# A nanobody against 7,8-dihydroneopterin aldolase

The surface this nanobody covers on 7,8-dihydroneopterin aldolase, from Lactobacillales, consists of two helical stretches and the loop that joins them. Aromatic and aliphatic side chains lie there among polar and charged ones.

Target sequence: MGKIKLNNMQFHTYNGVLVEEKKIGQRIQIDVEIQYPIETQVHDDDLTTTISYADVYDDVANFVNEFNFNLIESVANGLLQLLLAKYPMAEAMTVRIRKVGVPIAGIFDNMEIEVSGVNQHDTK

Starting nanobody: QVQLQESGGGLVQPGGSLRLSCAASGTGSPIPFAGWYRQAPGKERELVASIIIEGITMYAESVEGRFTISRDNVKNTLYLQMNSLKPEDTAMYYCRDFIRDSWGQGTQVTVSS

Numbering runs sequentially along each chain and follows no antibody scheme. Every structure and outcome here comes from computational prediction, with no experimental measurement behind it. Each variant is built on the best design so far, the incumbent, and compared with it. The starting nanobody has no reliably modelled position on the target.

## 1. F33W, S50D and I52L

Replacing F33W in the binder's CDR1, along with S50D and I52L in CDR2, is predicted to diminish binding. The variant is placed no more reliably than the start, so contacts cannot tell us whether the larger ring, the new charge or the reshaped aliphatic side chain is responsible. The starting design remains the incumbent.

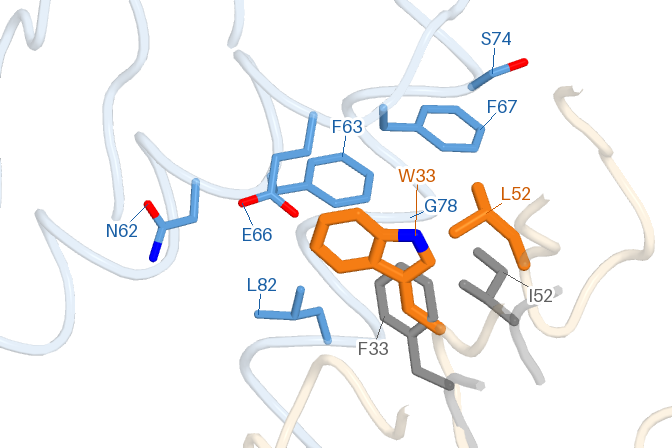
F33W and I52L, with old side chains in gray, new ones in orange and target residues, including F63, F67 and L82, in blue. Throughout, dashed lines are the polar contacts of just the one model drawn; the description keeps to bonds found in a majority of the models.

## 2. I52L

On its own, I52L is predicted to boost binding, and it is carried forward. The nanobody now has a credible pose, with L52 grazing the target's F69. Leucine branches farther from the backbone than isoleucine and may fit here more easily, though so light a contact explains little. The previous loss probably involves F33W, S50D or both.

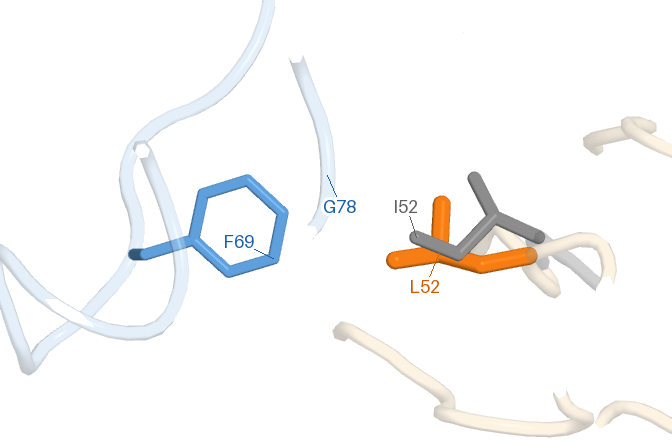
I52L with target residues F69 and G78.

## 3. I56L, M58Y and F98L

With I56L and M58Y in CDR2 and F98L in CDR3, the nanobody is predicted to bind better. L56 rests against the target's F69, where isoleucine made no consistent contact. Y58 keeps methionine's packing on F67 and F69, adds N68 and hydrogen-bonds to that residue's backbone. L98 only brushes F67, L82 and K86, whereas phenylalanine lay against F67.

Elsewhere, binder F33 reaches target A85 and binder L52 reaches F63, while binder D101 loses its salt bridge to K86. Fuller coverage of the aromatic loop is a plausible explanation, but no single replacement can take the credit. All three are kept.

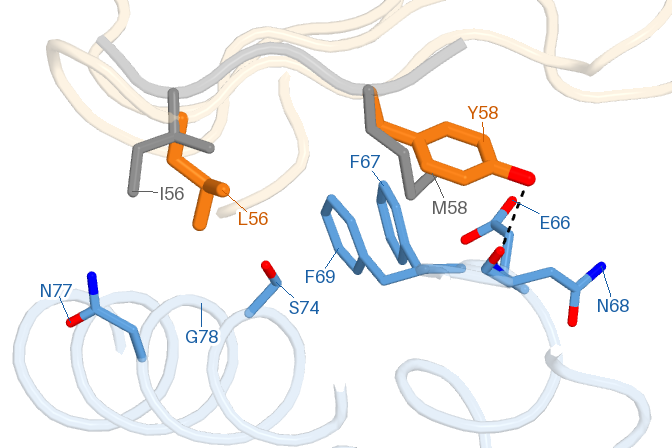
M58Y and I56L with target residues including F67, N68 and F69.

## 4. L56M

L56M is expected to leave affinity about the same. The longer methionine retains the target's F69 and extends to S74 and G78. Binder D101 also regains its salt bridge with K86, while approaching the like-charged D59. These additions bring no evident net benefit, and the incumbent keeps leucine.

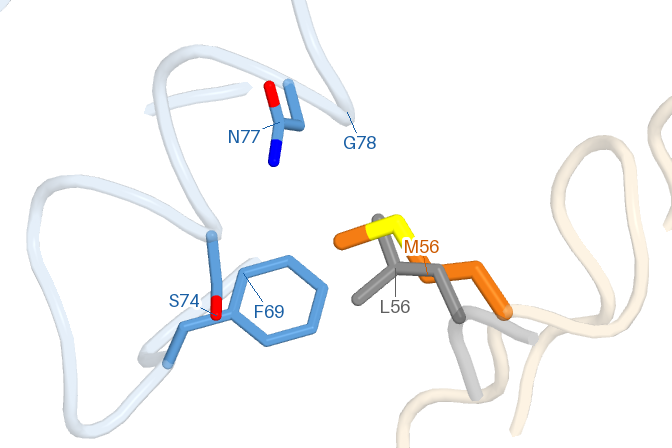
L56M with target residues F69, S74, N77 and G78.

## 5. I53G

Removing a CDR2 side chain with I53G is expected to enhance affinity. Isoleucine lay against the target's Q81, and glycine makes no persistent contact at all. Perhaps a bulky hydrocarbon sits poorly against that polar side chain, or glycine lets the loop settle more comfortably. G53 joins the incumbent.

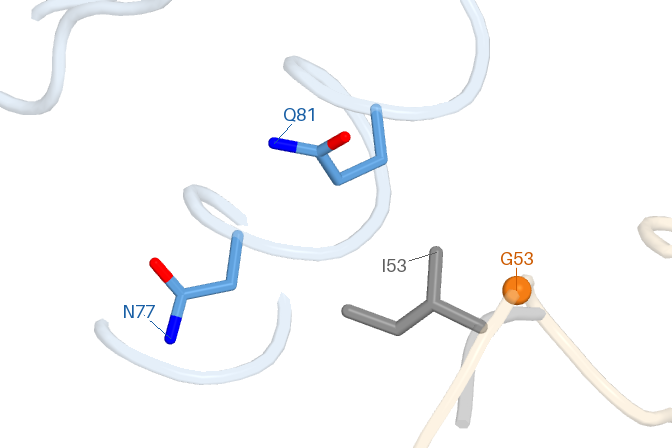
I53G with target residues N77 and Q81.

## 6. F33N

The F33N variant is predicted to bind worse and is set aside. Phenylalanine spans Q81, L82 and A85 on the target helix, while asparagine merely skims A85. Binder L52, L56 and I99 pick up contacts along that helix, but framework residues Y37 and L47 lose target E66, and L52 loses F67. A polar amide is probably a poor cover for the hydrophobic surface around L82.

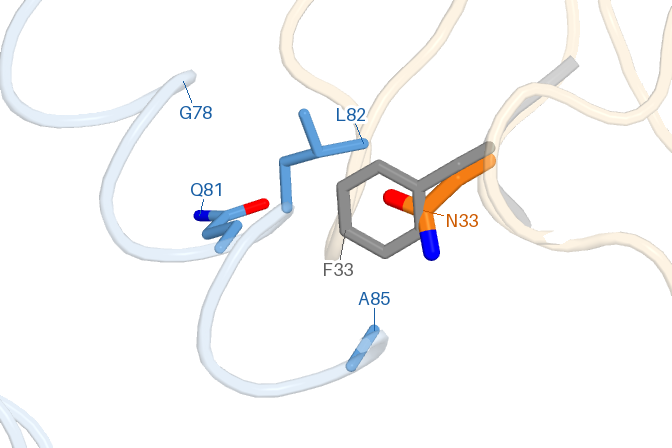
F33N with target residues G78, Q81, L82 and A85.

## 7. F33L, S50T and L98F

Together, F33L, S50T and L98F are predicted to diminish binding greatly. L33 keeps the target's L82 but trades Q81 and A85 for F63. T50 touches F67 as serine did, and F98 presses against the same ring, which leucine only brushed.

Binder L52 moves from F63 toward G78 and Q81, I99 gains L82, and Y37 and L47 again lose E66. Extra bulk around F67 may displace the nanobody, but the replacements cannot be judged separately. None is kept.

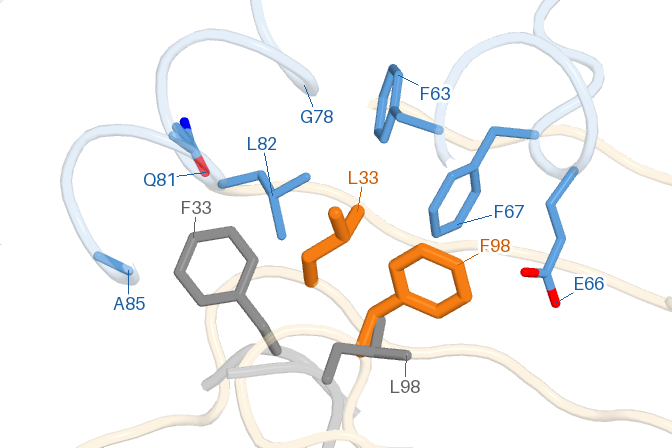
F33L and L98F with target residues including F63, F67, L82 and A85.

## 8. Y58T and L98F

Pairing Y58T with L98F is expected to reduce affinity. Threonine reaches only the target's F69, giving up tyrosine's packing on F67 and N68 and its backbone hydrogen bond. F98 again lies against F67. The diminished hold on the loop is a likely cause, although L98F may contribute, and the incumbent stands.

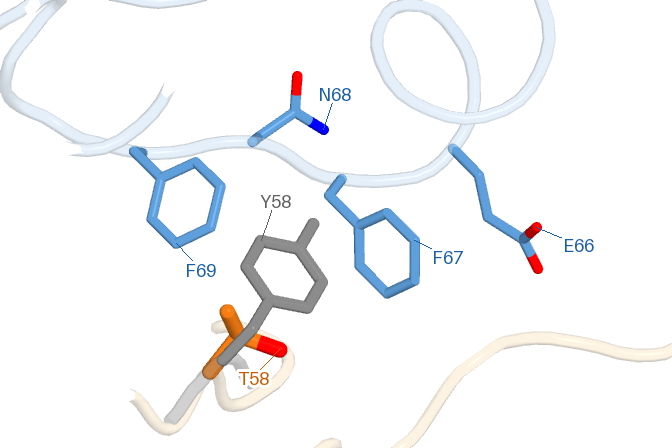
Y58T with target residues E66, F67, N68 and F69.

## 9. F33V

With F33V, predicted binding is essentially unchanged. Valine retains only L82 of the target residues under the phenylalanine, but binder P32 takes over A85, and L52 and L56 gain G78 and N77. Set beside asparagine, this suggests that nonpolar contact with L82 matters more than an aromatic ring. The incumbent retains F33.

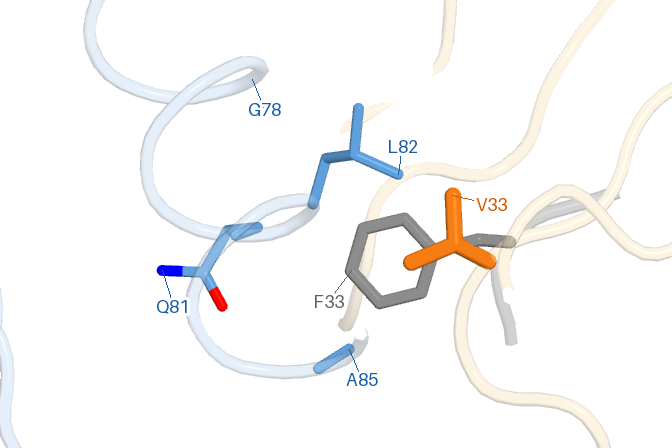
F33V with target residues G78, Q81, L82 and A85.

## 10. Y58P

Y58P is predicted to diminish binding, so tyrosine stays. Proline touches the target's F69 but loses F67, N68 and the hydrogen bond, and binder Y37 comes away from E66. Its short ring cannot span the loop and may also constrain the nanobody's backbone unfavorably.

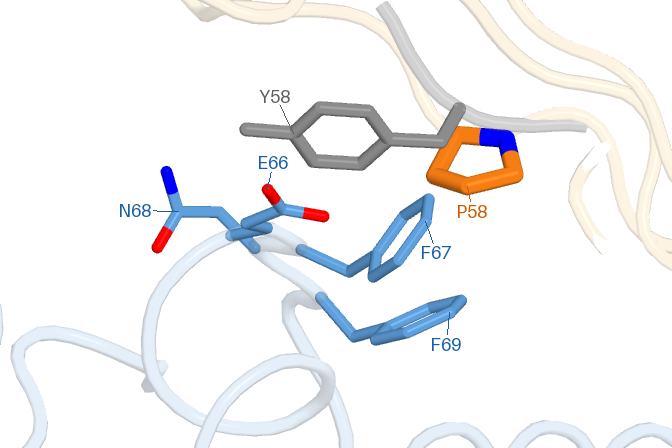
Y58P with target residues E66, F67, N68 and F69.

## 11. Y58H

Histidine at the same position, Y58H, is predicted to bind far worse and is discarded. Yet it packs against the target's F67, N68 and F69 and hydrogen-bonds to the N68 backbone, just as tyrosine does. The contacts do not explain the loss. A smaller, more polar ring might make the same interactions less well.

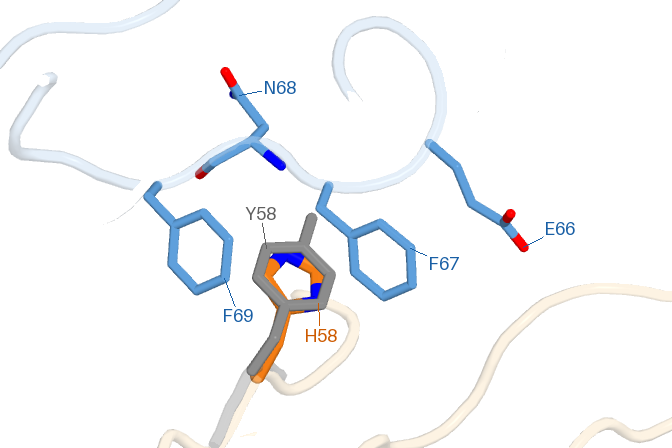
Y58H with target residues E66, F67, N68 and F69.

## 12. I99V and D101E

Two conservative CDR3 replacements, I99V and D101E, are predicted to boost binding, and both are carried forward. V99 preserves isoleucine's packing on the target's A85 and K86. E101 forms a salt bridge with K86, where aspartate had no lasting contact, though it also approaches the acidic D59. Binder R96 loses its salt bridge to E66.

Glutamate's extra reach may help, but valine's contribution is unresolved. A similar charge arrangement accompanies L56M without a predicted gain.

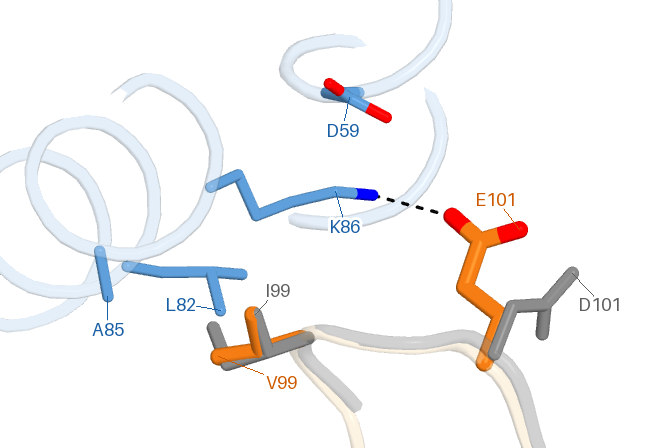
I99V and D101E with target residues D59, L82, A85 and K86.

## 13. T57R

Introducing a charge into CDR2 with T57R leaves predicted binding much as it is. Arginine, like threonine, has only glancing contact with the target's F69 and finds no acidic partner. The side chain probably points mostly into solvent. The incumbent is unchanged.

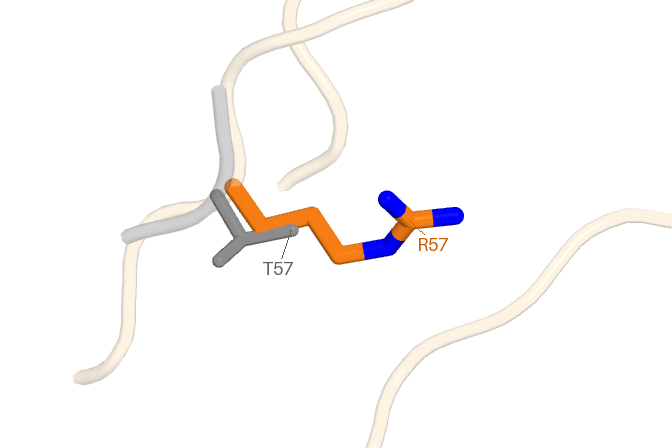
T57R, with no target residue near enough to be drawn.

## 14. T57S

The smaller T57S replacement is also expected to make little difference to affinity. Serine grazes the target's F69 as threonine does, which supports a peripheral role for this position. Threonine is retained.

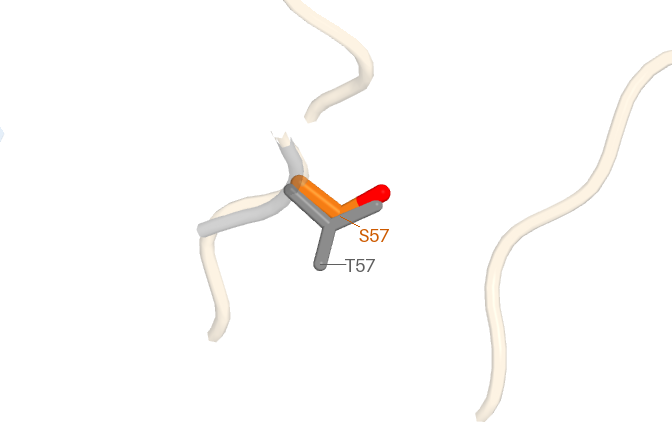
T57S, with no target residue close enough to appear.

## 15. F33L, L52I and T57S

A variant combining F33L, L52I and T57S is predicted to bind worse and is dropped. L33 holds the target's L82 but loses Q81 and A85. I52 keeps leucine's contacts with F63, F67 and F69 and adds G78, while S57 still skims F69.

Since T57S alone is neutral, suspicion falls on the other two. The earlier predicted gain from I52L points toward position 52, but leucine at 33 is never tested alone.

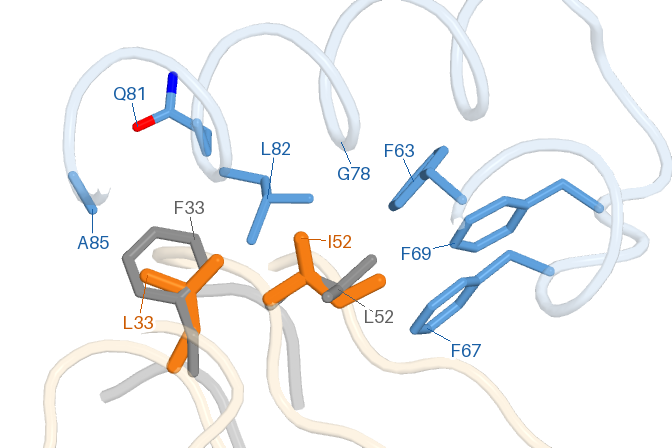
L52I and F33L with target residues including F63, F67, F69 and L82.

## 16. R96I

R96I, in CDR3, is expected to reduce affinity. In this incumbent the arginine only just reaches the target's E66, and isoleucine has no stable target contact. That small difference hardly accounts for the result. Positive charge near E66 may still help, or arginine may support the shape of CDR3. R96 stays.

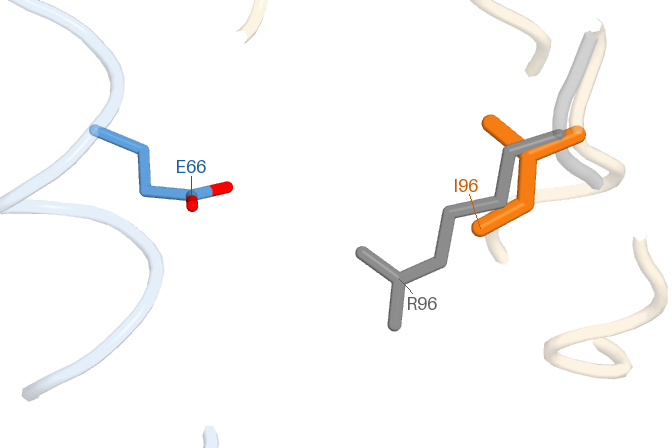
R96I with target residue E66.

## 17. Y58R

The Y58R replacement is predicted to diminish binding sharply. Tyrosine now hydrogen-bonds to the target backbone at both E66 and N68. Arginine preserves the N68 bond and packing on N68 and F69, but loses the E66 bond and the F67 contact. Binder F33 also loses A85, and L47 loses E66. A flexible, charged chain seems a poor substitute for the phenol ring, which the incumbent keeps.

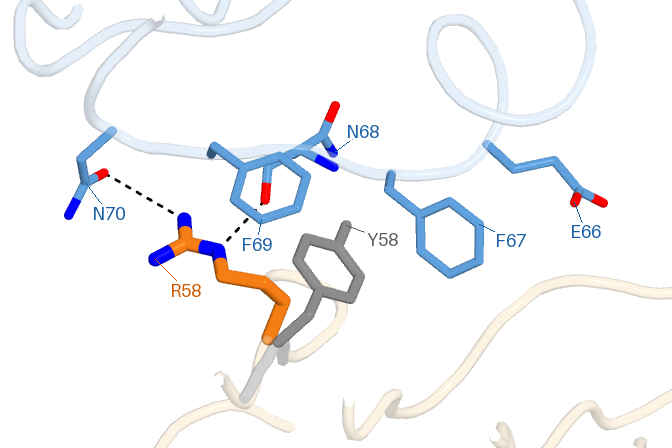
Y58R with target residues E66, F67, N68, F69 and N70.

## 18. S50N and Y58W

With S50N and Y58W, the nanobody is predicted to bind much worse. N50 contacts the target's F67 as serine does. W58 lies on N68 and F69 but loses F67 and both backbone hydrogen bonds, and binder Y37 loses its packing on E66. The larger indole may fit the loop badly, though asparagine could share the blame. Neither replacement is adopted.

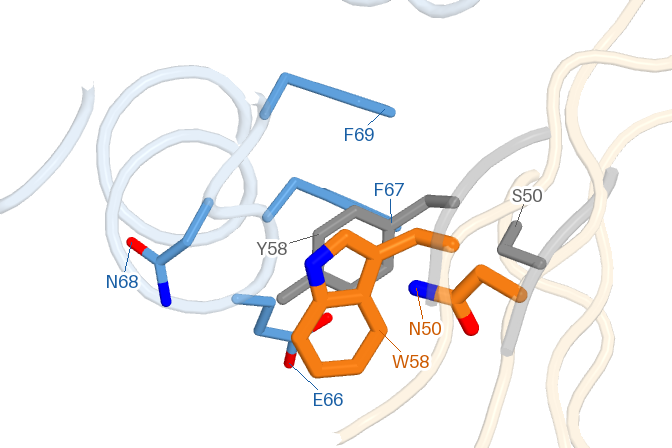
Y58W and S50N with target residues E66, F67, N68 and F69.

## 19. I31L

In CDR1, I31L is expected to have no appreciable effect on affinity. Neither side chain makes sustained contact with the target, so the change in branching probably goes unfelt at the interface. The incumbent keeps I31.

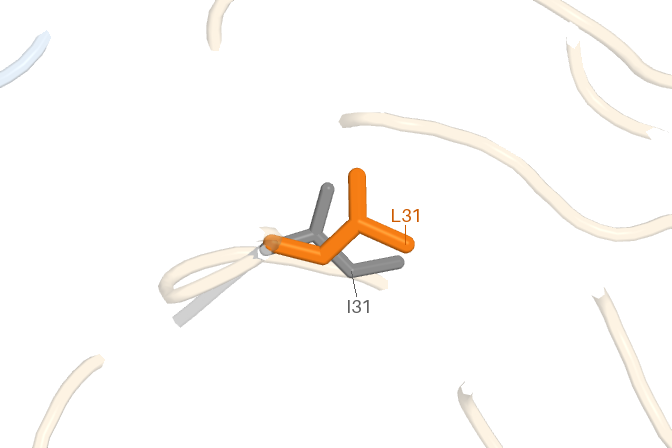
I31L, with no target residue within drawing range.

## The resulting design

The best design overall is variant 12, which carries I52L, I53G, I56L, M58Y, F98L, I99V and D101E. It is predicted to bind far better than the start, although its modelled interface is only moderately confident.

Final nanobody: QVQLQESGGGLVQPGGSLRLSCAASGTGSPIPFAGWYRQAPGKERELVASILGEGLTYYAESVEGRFTISRDNVKNTLYLQMNSLKPEDTAMYYCRDLVRESWGQGTQVTVSS

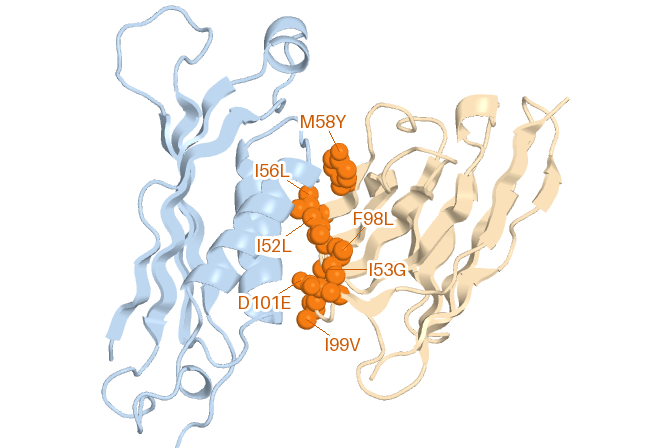
The whole final complex, with the target in pale blue, the binder in pale orange and side chains that differ from the start as orange spheres.

## What this target wants

The predictions favor close, mainly hydrophobic coverage of the target's F63, F67 and F69. Binder L52 touches all of them, supported by L47 and S50 at F67 and by leucine or methionine at 56 against F69. Binder position 58 looks especially selective. Tyrosine both packs along the loop and hydrogen-bonds to the backbone of E66 and N68, and every variant that replaces it is predicted to bind worse. Framework Y37 adds a hydrogen bond to E66.

On the helix bearing the target's L82 and A85, the predictions favor phenylalanine or valine at binder position 33, and glycine over isoleucine at 53. In CDR3 they favor keeping R96 and pairing V99 with E101 beside the target's K86, despite the nearby D59. The replacements tried at binder positions 31 and 57 make little difference.

The changes to avoid are a polar amide at 33, isoleucine at 96 and any of the tested substitutes for Y58. Larger or charged side chains at 50, and phenylalanine restored at 98, also deserve caution, though they appear only in combinations.